# An antibody Fv against phage GroES

The binder covered a patch of strands and loops on GroS, the co-chaperonin GroES (HSP10) of an uncultured Caudovirales phage, where hydrophobic side chains lay among polar and charged ones. All structures and binding effects described here were computed, not measured.

Target sequence: MSEVTPIRKQILVAQIARQTVSSGGIIIEGARSVANNETARVLAIGSEVTDVQVGDEVLLDWAKGSPVTIDGQQRIIIKEEFIIAVIDRD

Starting Fv: VH: EVQLQESGPSLVKPSQTLSLTCSVTGDSITSDFWNWIRKFPGNKLEYMGYINFNGVTRYNPSLESRISITRDTSKNQYYLQLNSVTTEDTATYFCARWKNFGYLDYWGQGTTLTVSS VL: QAVVTQESALTTSPGETVTLTCRSSTGAITDDTLINWVQEKPDHLFTGLIGGINTRLPGVPARFSGSLIGDKAALTITGAQTEDEAIYFCALLLPKNMVFGGGTKLTVL

Structure prediction before any mutation:
Amino acid sequence: MSEVTPIRKQILVAQIARQTVSSGGIIIEGARSVANNETARVLAIGSEVTDVQVGDEVLLDWAKGSPVTIDGQQRIIIKEEFIIAVIDRD
Amino acid sequence: EVQLQESGPSLVKPSQTLSLTCSVTGDSITSDFWNWIRKFPGNKLEYMGYINFNGVTRYNPSLESRISITRDTSKNQYYLQLNSVTTEDTATYFCARWKNFGYLDYWGQGTTLTVSS
Amino acid sequence: QAVVTQESALTTSPGETVTLTCRSSTGAITDDTLINWVQEKPDHLFTGLIGGINTRLPGVPARFSGSLIGDKAALTITGAQTEDEAIYFCALLLPKNMVFGGGTKLTVL
């Protein structure tokens, strides 16, 4: 099991896959048509990160992220400045 | 090796403020996340909150109006204050560390605090 | 509010394999879910066992392993020993909280 710790202002996130369900309970394949609405989970933060914390759900500029594969799973490393918002769900 | 040790009074009266200290050796509290967790009679665990390596705090919303977590980096200690206690705050209080990814790895031995008239 | 559900009690025997499960009311547990497993032995002795789904923490015996089983996290003890008699908690890290399950009391007879 590999552990990747971001440095300085880098943040490690996992994309949150979401299933879109219509009012009739039918699963809609949203990944094909949904851009920019995908969110991420903050898995790890570098020592200089102040605006987000581990466990936060965030919106980010995906174009600024660097993909990495860790133990067969794709993750994203991104600078804090490219985190757009922290999502607060009830 | 990382060790955490809770200290403080074992008895507090209702309406008073509970104050506890966690002393940390083997690691600096300017790294990682430093937590308070309590265990009620009946074996229920409740997460209370943390102070992280940058001094940022986060609190369980159910306690937010009463809780304060602070630290003294020169003593390598962090502290819990819980205001306006009631008998329902009677519990064993633990300090604990977690790292990035939320790995809750080292715990103190706990200190039992009773709230009673 | 999130609820983490675990079996209340399980009984096993030395040398047997036993699996404990952890379910979240917020949805399926996946590899992006921040969970971990902790063990409580008598006199309030808590130790971390598994971080995330399957990362064994330092000093934890190899008989402890973590996995996903369907939409649940699982802790498996392969070849249980009498000193494994304990309460096992699953913990789910959320943005503003960490939610513990009710704990599984494992008896080894």

Numbering runs sequentially along each chain. Binder residues are labelled heavy or light. Each design was built on and compared with the template, the best design up to that point.

## The CDR-H1 and CDR-L1 contacts

Heavy p.Phe33Ile came out far behind in the prediction. In CDR-H1, phenylalanine had packed against target Ile45 and Val54, whereas isoleucine only grazed target Gln53. The shorter, branched side chain probably could not span the gap.

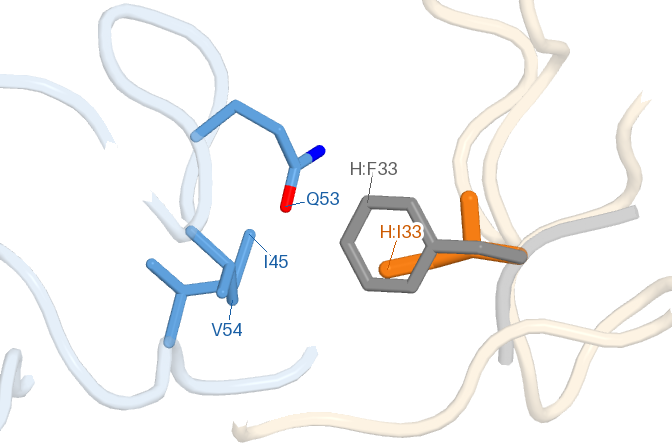
Heavy p.Phe33Ile near target Ile45, Gln53 and Val54, with the old side chain gray, the new one orange and target residues blue. Dashes in these pictures mark polar contacts in a single prediction; the text follows the consensus of the predictions, so the two can differ.

Light p.Leu34Tyr was predicted to impair binding severely. This CDR-L1 leucine had rested on target Arg41 and Leu43, and tyrosine kept only Leu43. Heavy Phe101 also lost its backbone hydrogen bond to target Leu43 and its packing on Leu43 and Ala44, suggesting that the bulky ring disturbed the neighbouring loop.

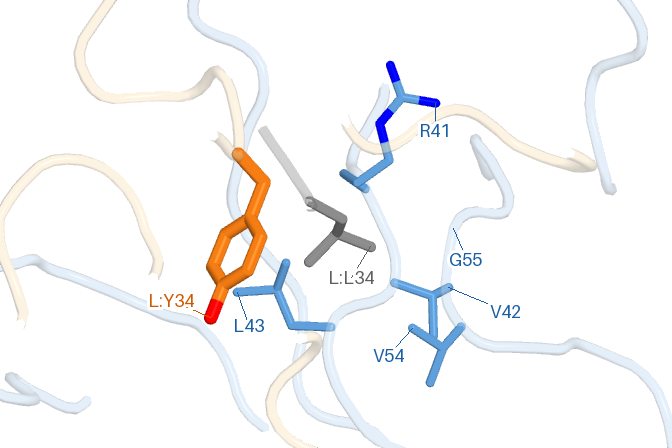
Light p.Leu34Tyr with target Arg41, Val42 and Leu43.

With heavy p.Phe33Leu, predicted affinity decreased sharply. Leucine held no lasting contact with the target, so hydrophobicity alone apparently could not replace the ring.

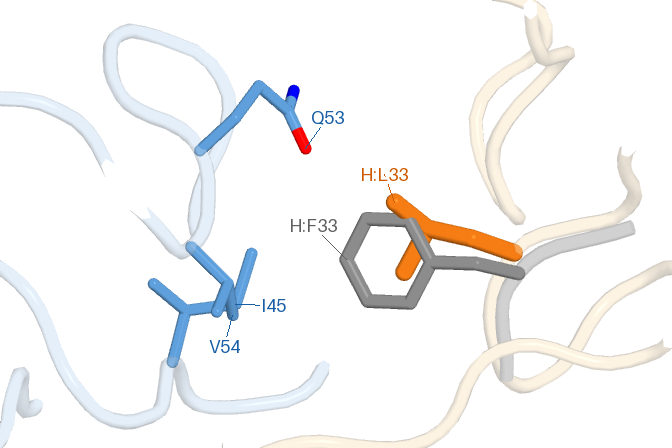
Heavy p.Phe33Leu with target Ile45, Gln53 and Val54.

Heavy p.Phe33Tyr was predicted to improve binding. Tyrosine gave up target Ile45 but still packed on Val54, and it added hydrogen bonds to target Gln53 and the Val54 backbone. A ring bearing a hydroxyl seemed to suit this partly greasy, partly polar spot. This design became the template.

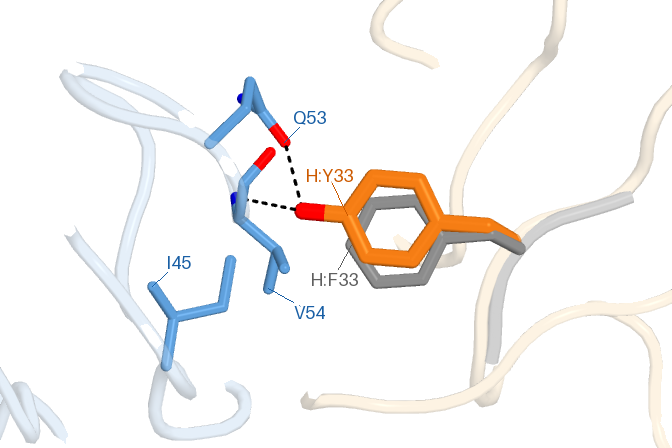
Heavy p.Phe33Tyr with target Ile45, Gln53 and Val54.

## The CDR-H3 and CDR-H2 contacts

Heavy p.Phe101Tyr left predicted affinity about the same and was not kept. In CDR-H3, phenylalanine had packed on target Leu12, Leu43 and Ala44, with a backbone-to-backbone hydrogen bond to Leu43. Tyrosine lost Ala44 but retained the rest, touched target Glu3 and hydrogen-bonded to the target Val4 backbone. The gains and the loss may have cancelled.

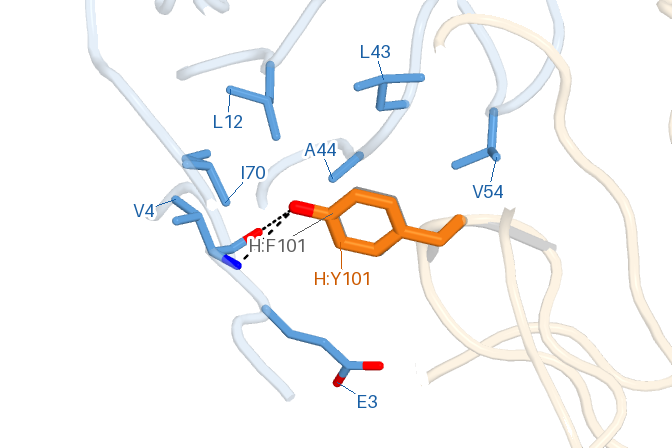
Heavy p.Phe101Tyr among target Glu3, Val4, Leu12, Leu43 and Ala44.

Heavy p.Arg58Ile was predicted to destabilize the complex greatly. The CDR-H2 arginine had lain against target Gln53 and formed a salt bridge with target Asp56. The variant could not be placed reliably on the target, so its contacts were unknown, although losing the charge pair was a plausible cause.

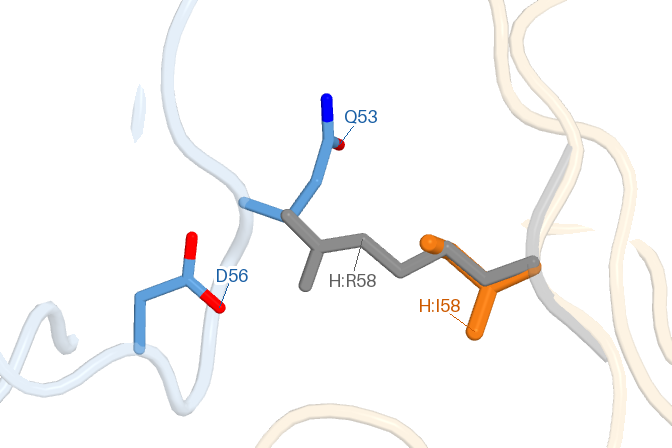
Heavy p.Arg58Ile, laid onto the template's pose, with target Gln53 and Asp56.

## The light-chain side of the interface

Light p.Leu93Phe came out behind in the prediction. In the template, this CDR-L3 leucine only brushed target Val54 and Gly55, and phenylalanine packed on both. However, hydrogen bonds from heavy Asn54 to the target Val49 backbone and from light Asp31 to target Gln73 disappeared. The larger ring may have gained local contact by shifting the wider fit.

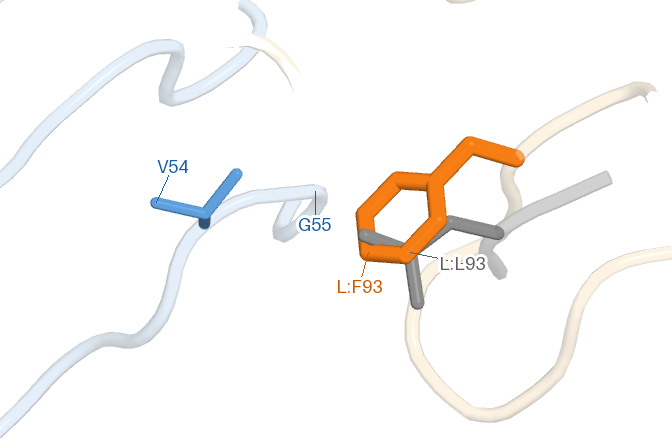
Light p.Leu93Phe with target Val54 and Gly55.

Predicted affinity decreased steeply with light p.Asp32Pro. The CDR-L1 aspartate had only skimmed target Ala14 through Ala17 and Arg41, and proline made no persistent contact. Elsewhere, light Asp31 gained a salt bridge to target Arg75 but lost its bond to Gln73, heavy Trp98 left target Val54, and heavy Asn100 lost its bond to the target Ile45 backbone. Proline restricts the backbone and lacks an amide hydrogen, so it may have reshaped the loop and displaced the binder.

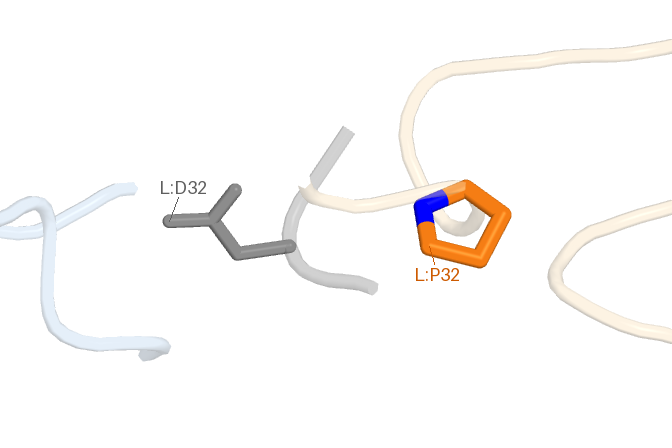
Light p.Asp32Pro, with the old binder laid onto the new pose and no target residue near enough to be drawn.

Light p.Lys96Asn was predicted to impair binding. The CDR-L3 lysine had formed a salt bridge with target Asp88, while the shorter, neutral asparagine had no stable partner on the target. The hydrogen bond between light Asp31 and target Gln73 was lost here too.

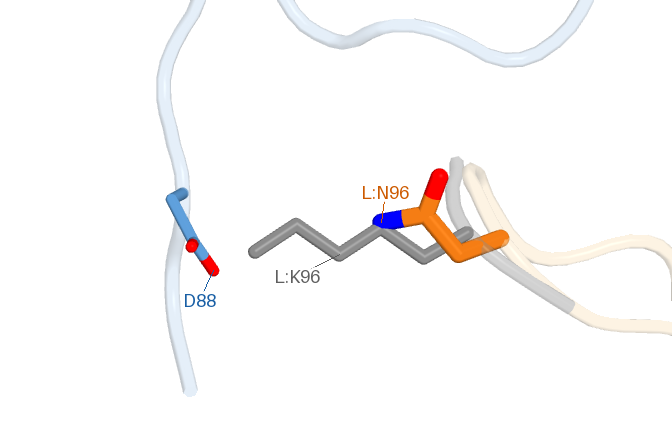
Light p.Lys96Asn with target Asp88.

Light p.Pro95Ile was predicted to destabilize the complex. Proline, also in CDR-L3, had packed on target Asp56. Isoleucine made only glancing contacts with target Arg41, Gly55, Glu57, Ile87 and Arg89. Proline's compact ring probably fitted better and may have helped hold the loop's shape.

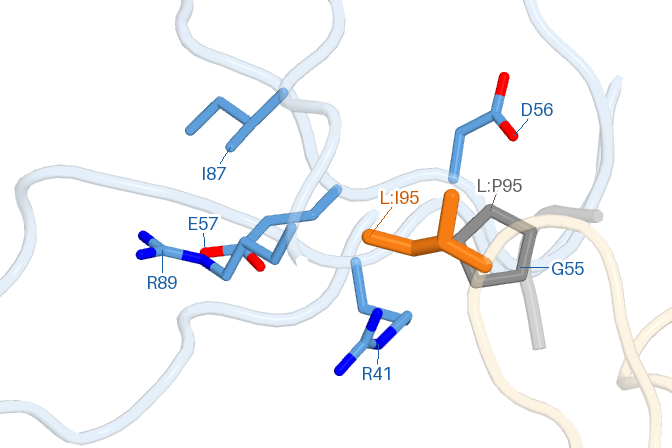
Light p.Pro95Ile with target Arg41, Gly55, Asp56, Glu57, Ile87 and Arg89.

For light p.Lys96Ser, predicted affinity decreased. Like asparagine, serine gave up the salt bridge to target Asp88 without replacing it, and light Asp31 again lost its bond to target Gln73. Both substitutions pointed to a preference for lysine's reach and positive charge.

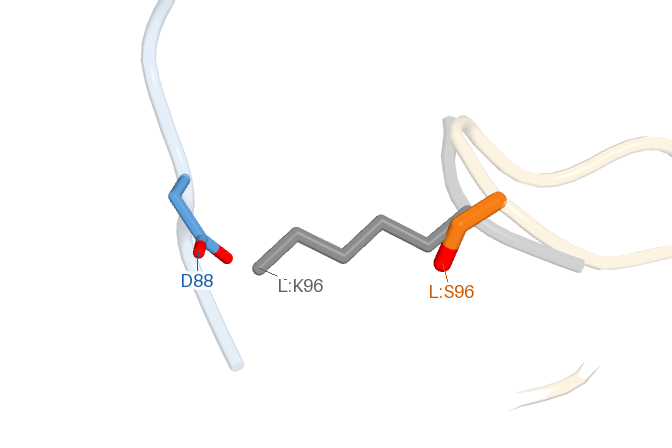
Light p.Lys96Ser with target Asp88.

Light p.Leu34Met came out level in the prediction, so the template stayed as it was. Methionine preserved leucine's packing on target Leu43 and also reached Arg41, while light Asp31 stopped packing on target Gln73. A flexible hydrophobic chain evidently fitted where tyrosine's rigid ring had not.

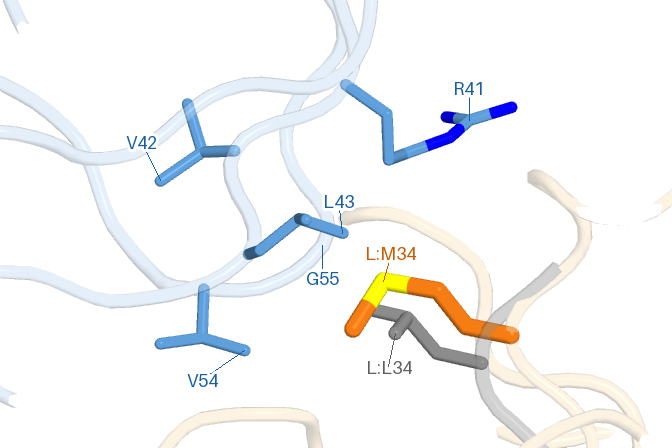
Light p.Leu34Met with target Arg41, Val42 and Leu43.

## CDR-H3 and the target's N-terminal edge

Heavy p.Tyr103Lys was predicted to stabilize the complex. Tyrosine had hardly reached target Glu3, whereas lysine packed against it and formed a salt bridge, the likely source of the gain. Light Asp31 lost its bond to target Gln73 here as well, so that loss alone was unlikely to explain the earlier setbacks. This design, which retained heavy Tyr33, became the template.

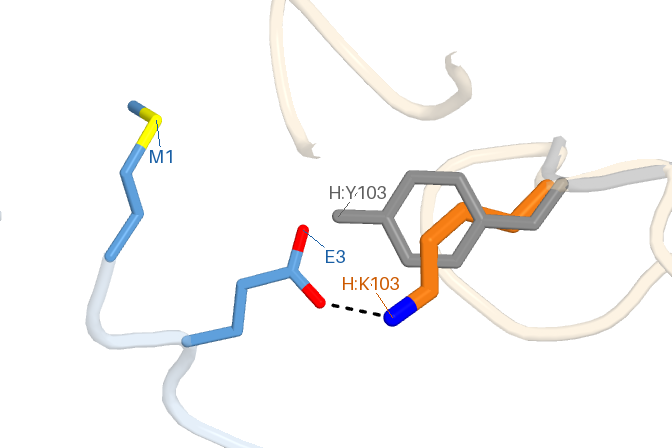
Heavy p.Tyr103Lys with target Met1 and Glu3.

Heavy p.Lys103Ala came out behind in the prediction. Alanine lost both the packing and the salt bridge with target Glu3, and heavy Phe101 slipped off target Ala44. This suggested that lysine had contributed through its own interaction, beyond simply removing tyrosine's bulk.

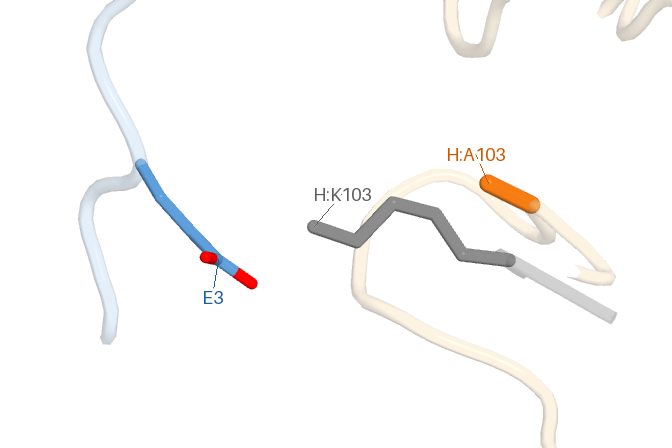
Heavy p.Lys103Ala with target Glu3.

With heavy p.Phe101Ile, predicted affinity decreased greatly. Phenylalanine had packed on target Glu3, Leu12, Leu43 and Ala44. Isoleucine merely brushed Val4, Leu12, Leu43 and Ala44, and the backbone bond to Leu43 was gone. Heavy Tyr33 also lost its hydrogen bonds to target Gln53 and Val54. New contacts, including a salt bridge from light Asp32 to target Arg41, did not compensate. The broad ring seemed to seat the whole binder.

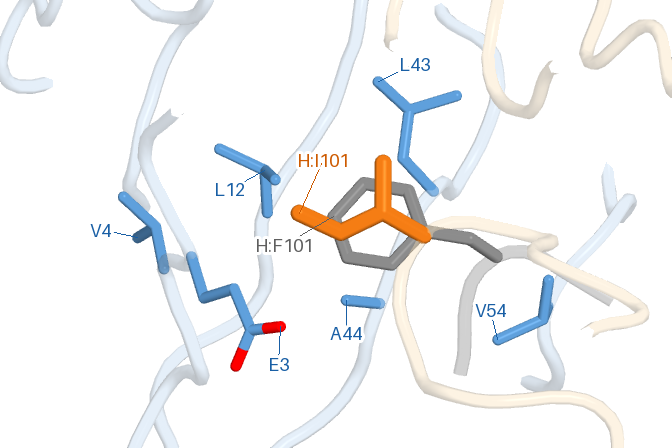
Heavy p.Phe101Ile among target Glu3, Val4, Leu12, Leu43 and Ala44.

Heavy p.Phe101Tyr, now alongside heavy Lys103, made no appreciable difference to predicted binding and was not adopted. Tyrosine kept all of phenylalanine's contacts and again bonded to the target Val4 backbone. The contacts did not explain why the extra bond brought no gain.

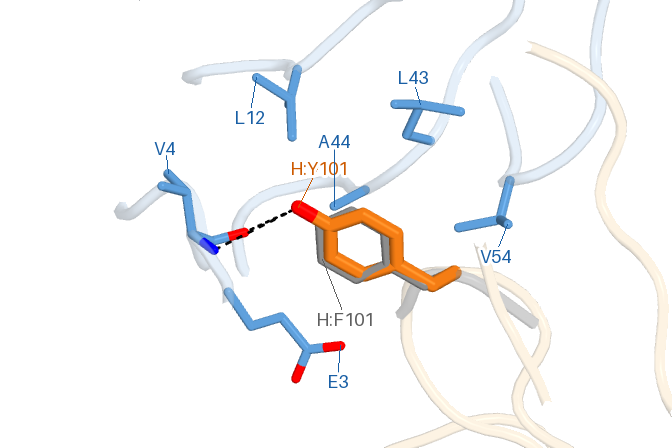
Heavy p.Phe101Tyr in the Lys103 template, with target Glu3, Val4, Leu12, Leu43 and Ala44.

## The whole interface

The best design carried heavy p.Phe33Tyr + p.Tyr103Lys and an unchanged light chain. It came out ahead of the starting Fv in the prediction, with a confidently modelled interface.

Final Fv: VH: EVQLQESGPSLVKPSQTLSLTCSVTGDSITSDYWNWIRKFPGNKLEYMGYINFNGVTRYNPSLESRISITRDTSKNQYYLQLNSVTTEDTATYFCARWKNFGKLDYWGQGTTLTVSS VL: QAVVTQESALTTSPGETVTLTCRSSTGAITDDTLINWVQEKPDHLFTGLIGGINTRLPGVPARFSGSLIGDKAALTITGAQTEDEAIYFCALLLPKNMVFGGGTKLTVL

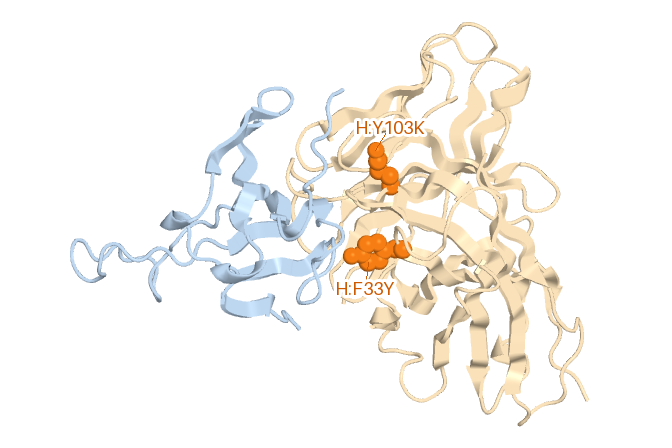
The final complex, with the target pale blue, the binder pale orange and the side chains that differ from the start as orange spheres.

## What the target asked of a binder

The predictions favored aromatic rings at heavy 33 and heavy 101. At heavy 33, tyrosine did best, packing on target Val54 while hydrogen-bonding to its backbone and to Gln53. At heavy 101, phenylalanine and tyrosine served equally over target Leu12, Leu43 and Ala44.

They also favored long, positive side chains facing the target's acids: heavy Lys103 at Glu3, heavy Arg58 at Asp56 and light Lys96 at Asp88, although that last pairing was not among the final model's main contacts. On the light chain, they preferred leucine or methionine at 34, leucine at 93 and proline at 95.

The changes to avoid, by these predictions, were branched aliphatic replacements for the heavy-chain rings, neutral replacements for the positive residues, aromatic bulk at light 34 or 93, and proline at light 32.